# Mutating a nanobody against chloroplast translation initiation factor IF-1

The nanobody covers a leucine-rich patch of strands and loops, bordered by polar and charged side chains, on chloroplast translation initiation factor IF-1.

Target: MKKKSRLILEGIVTQCLSNGLFRVKLKLNDELIIAYLSGKIRQNFIRIIVGDKVDVELSLYDLTRGRIIHRYRSQNKNS

Starting nanobody: QVQLQESGGGLVQAGGSLRLSCAASGNLLSIAIVGWYRQAPGKEREFVAAIAITLITDYADSVKGRFTISRDNAKNTVYLQMNSLKPEDTAVYYCASTGLQYWGQGTQVTVSS

Predicted complex (target, then binder):
């Protein structure tokens, strides 16, 4: 099975939506996208909240939603 | 919000070429991925090609080697160069961006045998 192209971009969660979806602002271009949690994130009970820095996987062949695959740990919130 | 408009379709004989354009109404750099999709009568819409803001591309297996996607940020336009066209490439072609909620009217490509 050949590799498929993957695009992984950093972003900040700006909004928790219903049904396990999140709005994420991409660091590269400030685009807002909708993303869901990867199975790994869910299996490890990683909680995602507004302000979290995340990696989002985007599919070049299905543009409807991104997939949050990693949450960076942050010690700073609002000052 | 950036809107996308397709153009460049037409009638062409098998073996011929066409170049489709997807013009953005605003800054193309605000869009992480632009893709081309097509739908033939009686069939489901299918992926053709996409290009990311990082210039990574991908193609459906059925078009690899014949189609080339590119972007010109200065002109806010994404292109699909279609070579060695076959009758099975006949479809309405749509460009779409990240967040894909609405489809435009597309541009018709017809390849005669």
């Amino acid at each position: 099975m050949k590799k498929k192209s993957r695009l992984i971009l950093e972003g900040i969660v700006t909004q928790c939506l219903s049904n396990g979806l999140f709005r994420v602002k991409l660091k590269l271009n400030d685009e807002l996208i909708i993303a869901y949690l990867s199975g790994k994130i869910r299996q490890n009970f990683i909680r995602i909240i507004v302000g979290d820095k995340v990696d989002v996987e985007l599919s070049l062949y299905d543009l409807t939603r991104g997939r949050i695959i990693h949450r960076y740990r942050s010690q700073n919130k609002n000052s | 919000q950036v809107q996308l408009q397709e153009s460049g379709g037409g009638l062409v004989q098998a073996g011929g070429s066409l170049r489709l354009s997807c013009a953005a109404s605003g800054n193309l750099l605000s869009i992480a991925i632009v893709g081309w999709y097509r739908q033939a009568p009686g069939k489901e819409r299918e992926f053709v090609a996409a290009i990311a803001i990082t210039l990574i591309t991908d193609y459906a297996d059925s078009v690899k080697g014949r189609f080339t996607i590119s972007r010109d940020n200065a002109k806010n336009t994404v292109y699909l160069q279609m070579n060695s066209l076959k009758p099975e490439d006949t479809a309405v072609y749509y460009c779409a961006s990240t967040g894909l909620q609405y489809w435009g009217q597309g541009t018709q490509v017809t390849v005669s045998s």

At the outset, the nanobody packs against target Leu7, Leu28, Leu58, Leu60, Tyr61 and Leu63, and its hydrogen-bond partners include target Asn29 and Glu31. Every structure and outcome here is a computer prediction, with nothing measured in a laboratory.

Each candidate is built from, and compared with, the best design so far. Mutated residues always belong to the nanobody, numbered sequentially along its chain rather than by an antibody scheme.

## Asparagine in place of Ser30, tryptophan in place of Asp58, arginine in place of Gln101

Ser30 hydrogen-bonds through its backbone to target Asn29, Asp58 rests against target Ser5 and Leu60, and Gln101 has no lasting contact. What do three larger residues do?

The candidate is predicted to bind more tightly and becomes the best design so far. Asn30 bonds to the backbone of target Asn29, Trp58 lies against target Leu60, and Arg101 stays free. Nanobody Tyr37 gains a bond to that leucine's backbone, while nanobody Leu100 leaves target Thr64. An aromatic ring plausibly suits a leucine better than a carboxylate does, but no mutation can be credited individually.

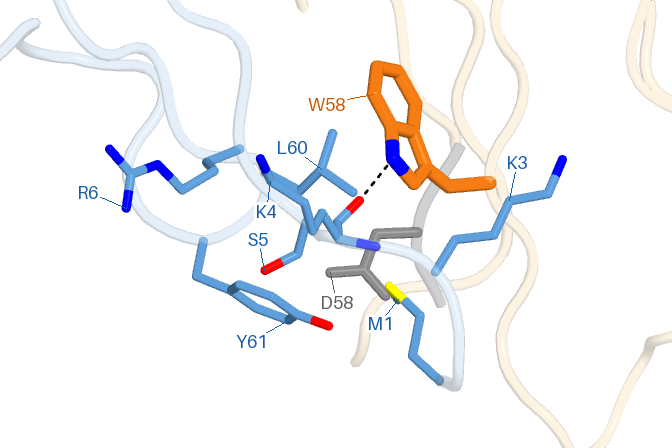
Tryptophan in place of Asp58 near target Ser5, Leu60 and Tyr61, with the old side chain gray, the new one orange and target residues blue. Dashes in these pictures mark polar contacts in a single prediction; some don't hold up in repeat predictions, and the text doesn't count them.

## Methionine in place of Leu29, isoleucine in place of Thr98

Leu29 grazes target Asn29, and Thr98 hydrogen-bonds to target Glu31. Is that hydroxyl dispensable?

The pair is expected to hurt badly, leaving no reliable binding pose. Isoleucine's side chain cannot hydrogen-bond to glutamate, though methionine may also contribute.

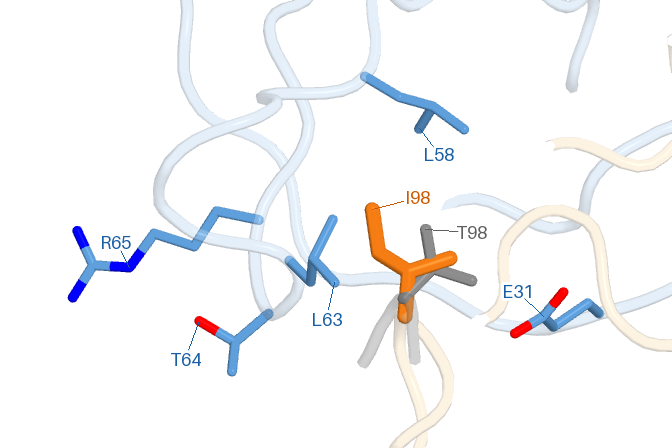
Isoleucine in place of Thr98, near target Glu31, Leu58 and Leu63.

## Asparagine in place of Trp58, tyrosine in place of Ala96

Trp58 lies against target Leu60, while Ala96 brushes target Leu63. Can the aromatic bulk move between positions?

The prediction is strongly deleterious, with no dependable placement. Lost packing at 58 or crowding at 96 could be responsible.

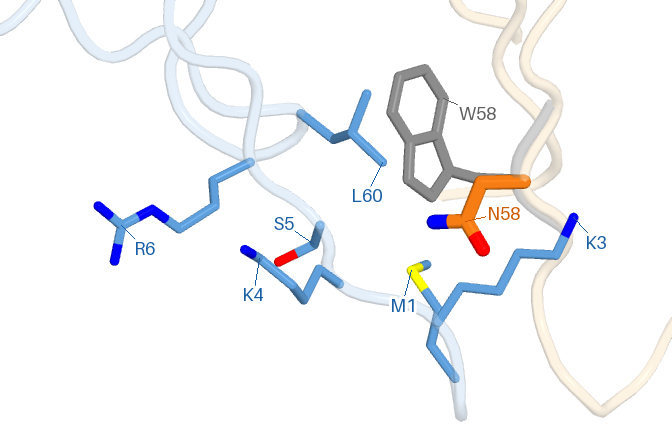
Asparagine in place of Trp58, overlaid on the earlier pose near target Lys4, Ser5 and Leu60.

## Leucine in place of Ser97, aspartate in place of Thr98

Ser97 skims target Leu63, and Thr98 bonds to target Glu31. How does this CDR3 pair fare?

Much weaker binding is predicted, and the complex is uncertain. Aspartate could repel the glutamate, and leucine may not fit.

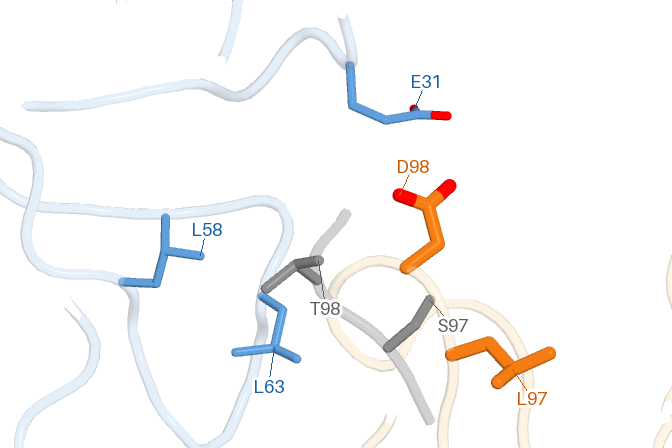
Leucine in place of Ser97 and aspartate in place of Thr98, near target Glu31, Leu58 and Leu63.

## Leucine in place of Gly99

Gly99 shares a backbone-to-backbone hydrogen bond with target Leu63. Would a side chain add useful packing?

This mutation alone is predicted to be highly deleterious. No clear pose emerges, perhaps because the close backbone approach needs glycine's smallness or flexibility.

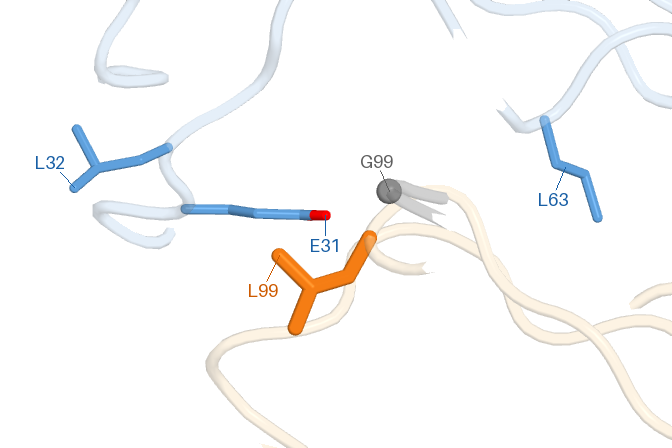
Leucine in place of Gly99, overlaid on the earlier pose near target Glu31, Leu32 and Leu63.

## Lysine in place of Ala32, leucine in place of Ile33, serine in place of Gly99

Ala32's backbone bonds to target Glu31 and Gly99's to target Leu63, while Ile33 nestles against target Leu7, Leu58 and Leu60. What happens when all three change?

They are expected to hurt severely, and the nanobody finds no convincing position. Lysine could complement glutamate, but three close contacts are altered together, so the cause is unresolved.

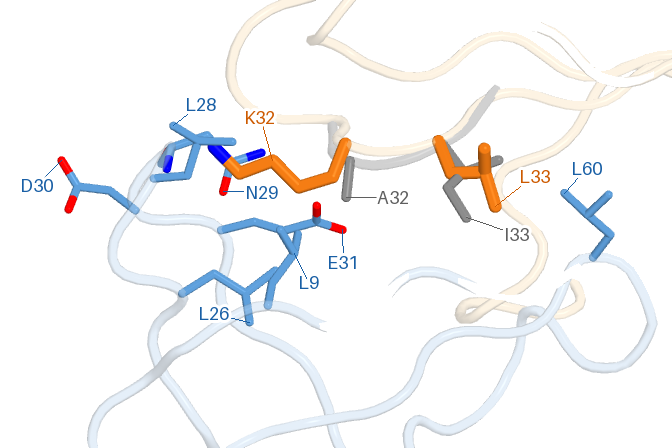
Lysine in place of Ala32 and leucine in place of Ile33, overlaid on the earlier pose near target Leu9, Glu31 and Leu60.

## Serine in place of Ala32

Ala32 bonds to target Glu31 through its backbone. Does adding a hydroxyl help?

The candidate is predicted to bind far more weakly. Ser32 keeps that bond and adds another to the glutamate, but nanobody Asn30 loses its bond to target Asn29. An extra hydrogen bond may not repay disturbing its neighbors.

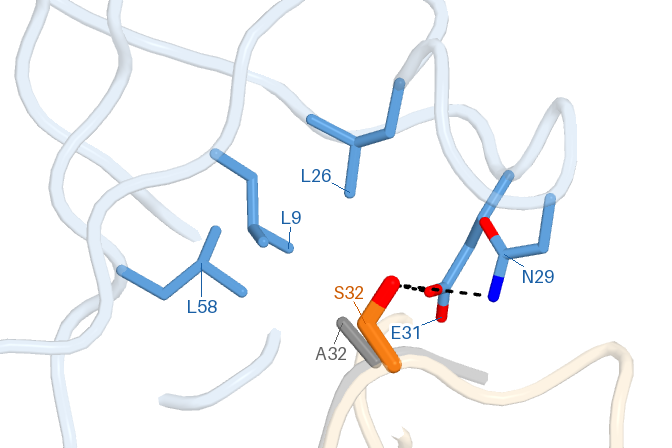
Serine in place of Ala32, near target Leu26, Asn29 and Glu31.

## Tryptophan in place of Asn30, lysine in place of Ala50, valine in place of Leu100

Asn30 bonds to the backbone of target Asn29, Ala50 grazes target Leu60, and Leu100 presses on target Leu63. How does changing all three CDR loops turn out?

Predicted binding is much weaker, without a trustworthy pose. Lysine would bring charge to a greasy surface, though either other mutation could matter.

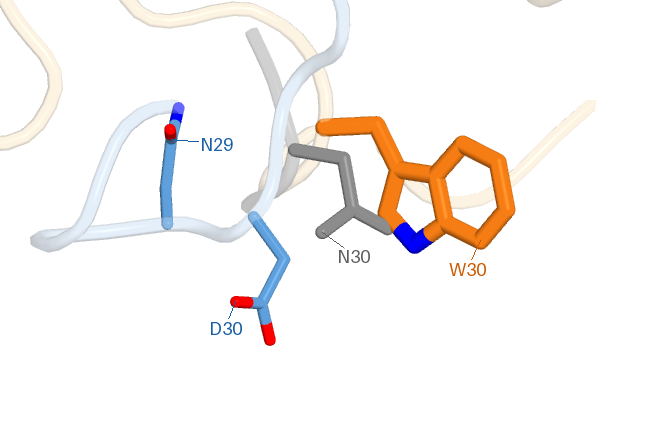
Tryptophan in place of Asn30, overlaid on the earlier pose near target Asn29 and Asp30.

## Isoleucine in place of Ala50

Ala50 only just reaches target Leu60. Could a larger hydrophobic residue make more of that contact?

Isoleucine is expected to hurt greatly, and no pose is well supported. Its chemistry suits leucine, so lack of room is the likelier problem.

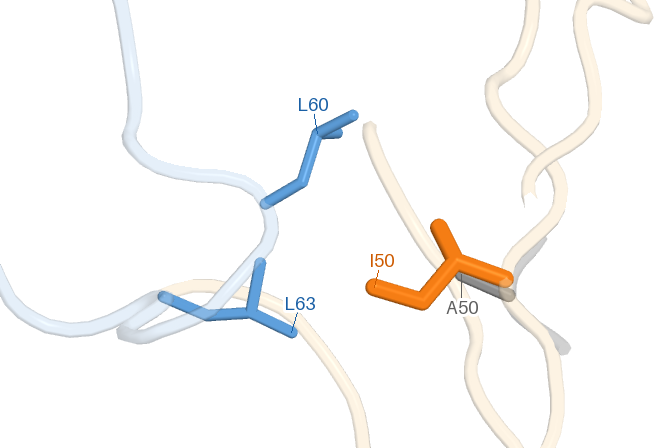
Isoleucine in place of Ala50, near target Leu60 and Leu63.

## Glutamine in place of Thr57

Thr57 now has no persistent target contact. Can changing it matter?

The mutation is predicted to be beneficial and is carried forward. Gln57 has no lasting partner either, so contacts do not explain the gain.

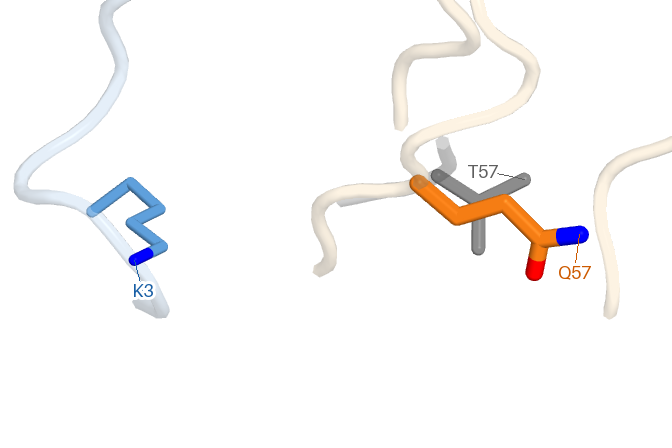
Glutamine in place of Thr57, near target Lys3.

## Glycine in place of Leu55

Leu55 also lacks a regular target partner. Is its side chain needed?

Weaker binding is predicted. Gly55 remains uninvolved, but nanobody Gly99 and Leu100 lose their contacts with target Leu63, which nanobody Ile33 now meets. A more flexible CDR2 might shift the whole fit.

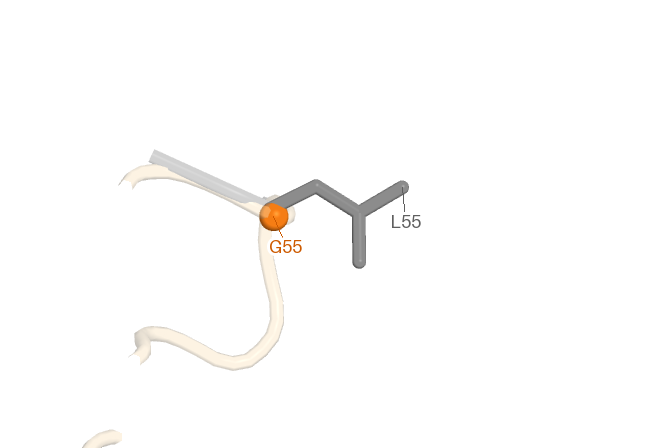
Glycine in place of Leu55, with no target residue close enough to draw.

## Lysine in place of Asn30, phenylalanine in place of Ala50

Asn30 bonds to target Asn29's backbone, and Ala50 brushes target Leu60. Do a positive charge and a ring suit these sites?

The pair is predicted to be strongly deleterious, with no settled pose. Crowding at 50 would match the isoleucine result, leaving lysine's effect unknown.

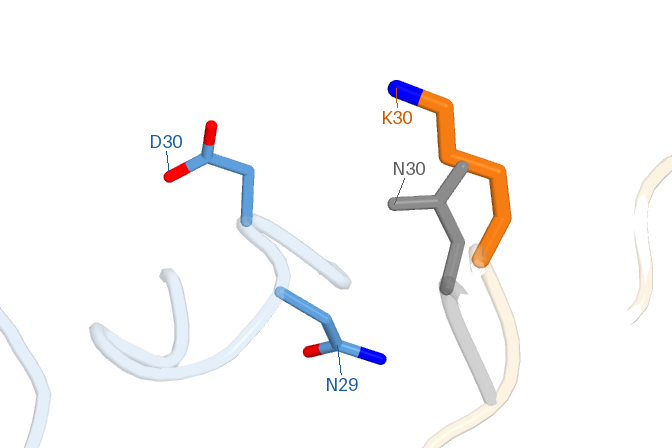
Lysine in place of Asn30, near target Asn29 and Asp30.

## Leucine in place of Ser97

Ser97 lightly touches target Leu63. What does leucine do by itself?

It is expected to hurt badly, again leaving the placement uncertain. Position 97 may need a small residue, and the earlier result with Asp98 need not reflect aspartate at all.

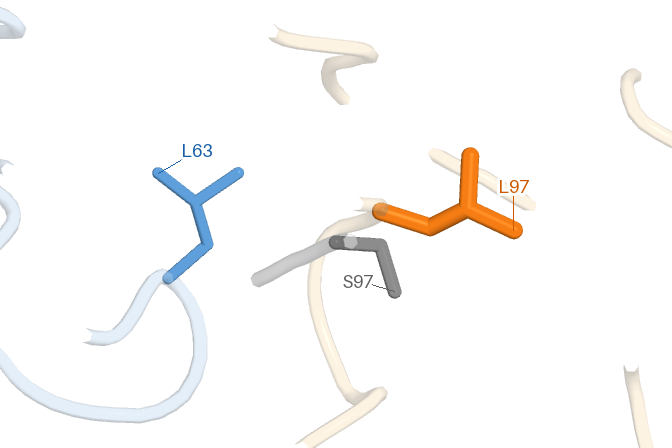
Leucine in place of Ser97, near target Leu63.

## Methionine in place of Ala50, tyrosine in place of Ala96

These alanines graze target Leu60 and Leu63, respectively. Can a flexible chain and a ring fit here?

The candidate is predicted to bind much more weakly and lacks a credible pose. Either enlargement could hold the surfaces apart.

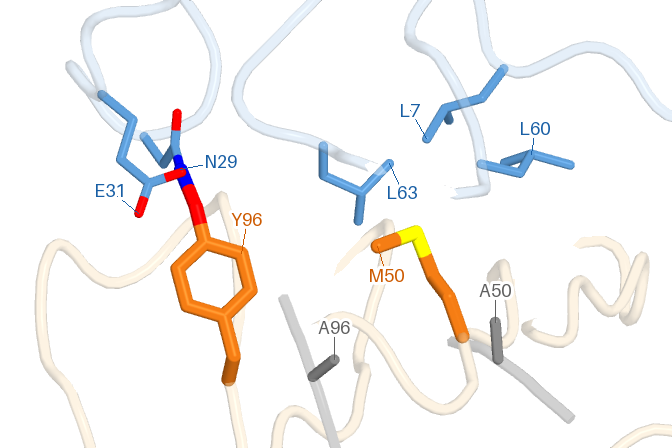
Methionine in place of Ala50 and tyrosine in place of Ala96, near target Leu7, Leu60 and Leu63.

## Isoleucine in place of Leu29, histidine in place of Ala50

Leu29 skims target Asn29, and Ala50 skims target Leu60. What follows from an isomer swap and a polar ring?

A strongly deleterious effect is predicted, with no reliable arrangement. Excess bulk at 50 is again plausible, although isoleucine is untested alone.

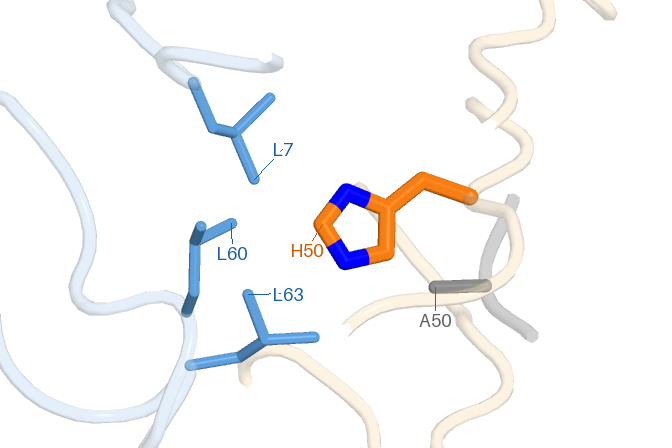
Histidine in place of Ala50, near target Leu7, Leu60 and Leu63.

## Glutamate in place of Ile56, isoleucine in place of Gln57

Ile56 brushes target Leu7, while Gln57 has no stable contact. What if the polar and hydrophobic positions trade places?

The pair is expected to help, and both mutations are kept. Glu56 still only grazes the leucine, and Ile57 stays free. The target's lysine-rich N-terminus might favor negative charge, but no new contact supports this.

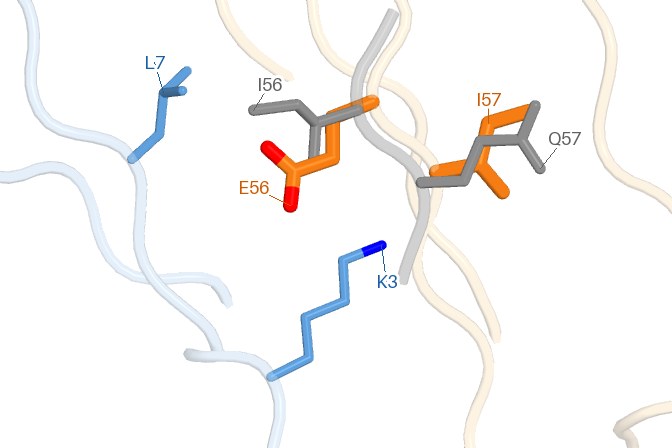
Glutamate in place of Ile56 and isoleucine in place of Gln57, near target Lys3 and Leu7.

## Serine in place of Ala52, glutamate in place of Ser97

Ala52 lightly touches target Leu7, as Ser97 does target Leu63. Is more polarity welcome?

Binding is predicted to be far weaker. Ser52's contact is unchanged, but Glu97 sits near target Glu31, suggesting repulsion. Nanobody Ile53 gains packing on target Leu28, while both bonds to target Asn29 and nanobody Leu100's packing on target Leu63 disappear.

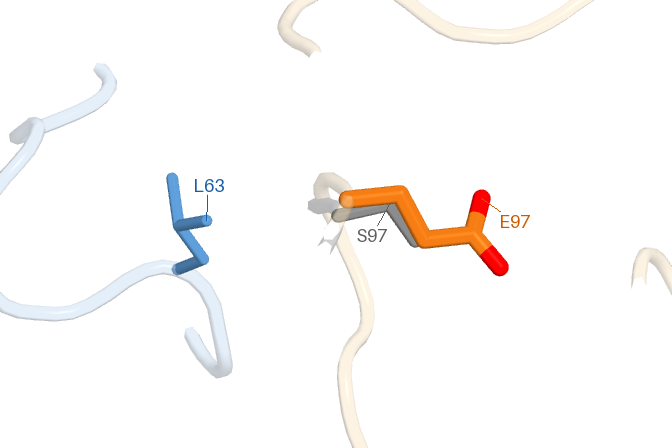
Glutamate in place of Ser97, near target Leu63.

## Leucine in place of Thr54, glycine in place of Ala96, arginine in place of Leu100

Thr54 grazes target Leu7, Leu9 and Leu28, and Ala96 grazes target Leu63. Leu100 packs against target Leu63 and Thr64 and shares a backbone bond with that leucine. How does this redistribution fare?

It is expected to hurt substantially. Leu54 packs on target Leu28, Gly96 still grazes target Leu63, and Arg100 merely brushes target Thr64. Despite added packing elsewhere, the hydrogen bonds from nanobody Asn30 and Gly99 vanish. Loosening CDR3's hold may outweigh the gains.

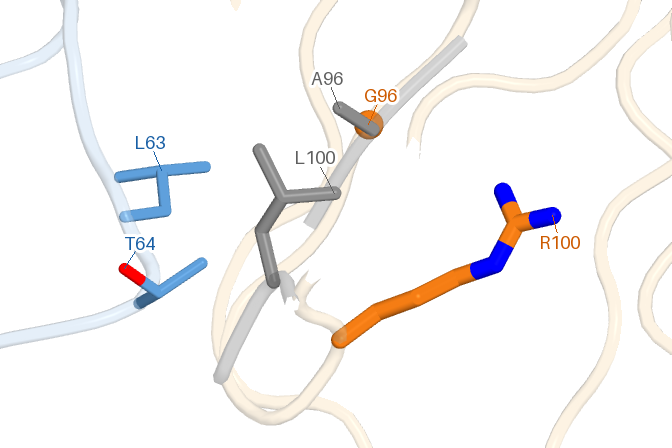
Glycine in place of Ala96 and arginine in place of Leu100, near target Leu63 and Thr64.

## Tyrosine in place of Asn30, asparagine in place of Ile31

Asn30 bonds to target Asn29's backbone, and Ile31 skims target Asn29 and Glu31. Does this polar edge accept the pair?

Much weaker binding is predicted, with no clear pose. Tyrosine may disrupt the bond, or losing isoleucine may reshape CDR1.

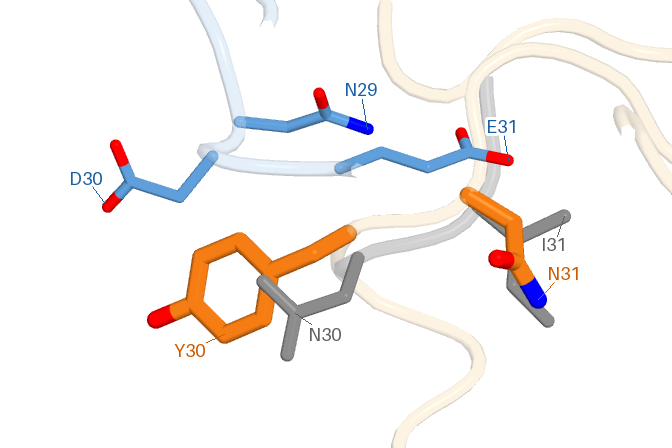
Tyrosine in place of Asn30 and asparagine in place of Ile31, overlaid on the earlier pose near target Asn29, Asp30 and Glu31.

## What this target wants from a binder

The best design overall carries Asn30, Glu56, Ile57, Trp58 and Arg101. It is predicted to bind far more tightly than the starting nanobody, with moderate confidence in its interface.

Final nanobody: QVQLQESGGGLVQAGGSLRLSCAASGNLLNIAIVGWYRQAPGKEREFVAAIAITLEIWYADSVKGRFTISRDNAKNTVYLQMNSLKPEDTAVYYCASTGLRYWGQGTQVTVSS

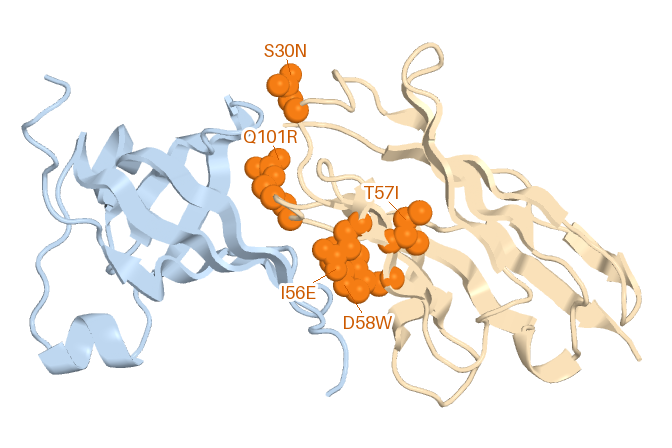
The final complex, with the target pale blue, the nanobody pale orange and mutated side chains as orange spheres.

The predictions favor hydrophobic cover for the target's leucines. Nanobody Ile33 meets target Leu7 and Leu60, nanobody Phe47 meets target Leu60 and Tyr61, and nanobody Leu100 meets target Leu63 and Thr64. Nanobody Trp58 and Tyr37 pack on target Leu60 and Leu63, respectively, while bonding to the backbone of target Lys4 and Leu60.

They also favor preserving the other hydrogen bonds: nanobody Leu29 and Asn30 to target Asn29, nanobody Ala32 and Thr98 to target Glu31, and the backbones of nanobody Gly99 and Leu100 to target Leu63. Compact polar side chains appear suitable at 30 and 98, though neither position was changed alone.

Single mutations argue for keeping nanobody Ala32, Ala50, Ser97 and Gly99 small and for retaining Leu55, while nanobody positions 56 and 57 accept different chemistries. The predictions discourage negative charge near target Glu31 and extra bulk at 50, 97 or 99, where there may be no room to spare.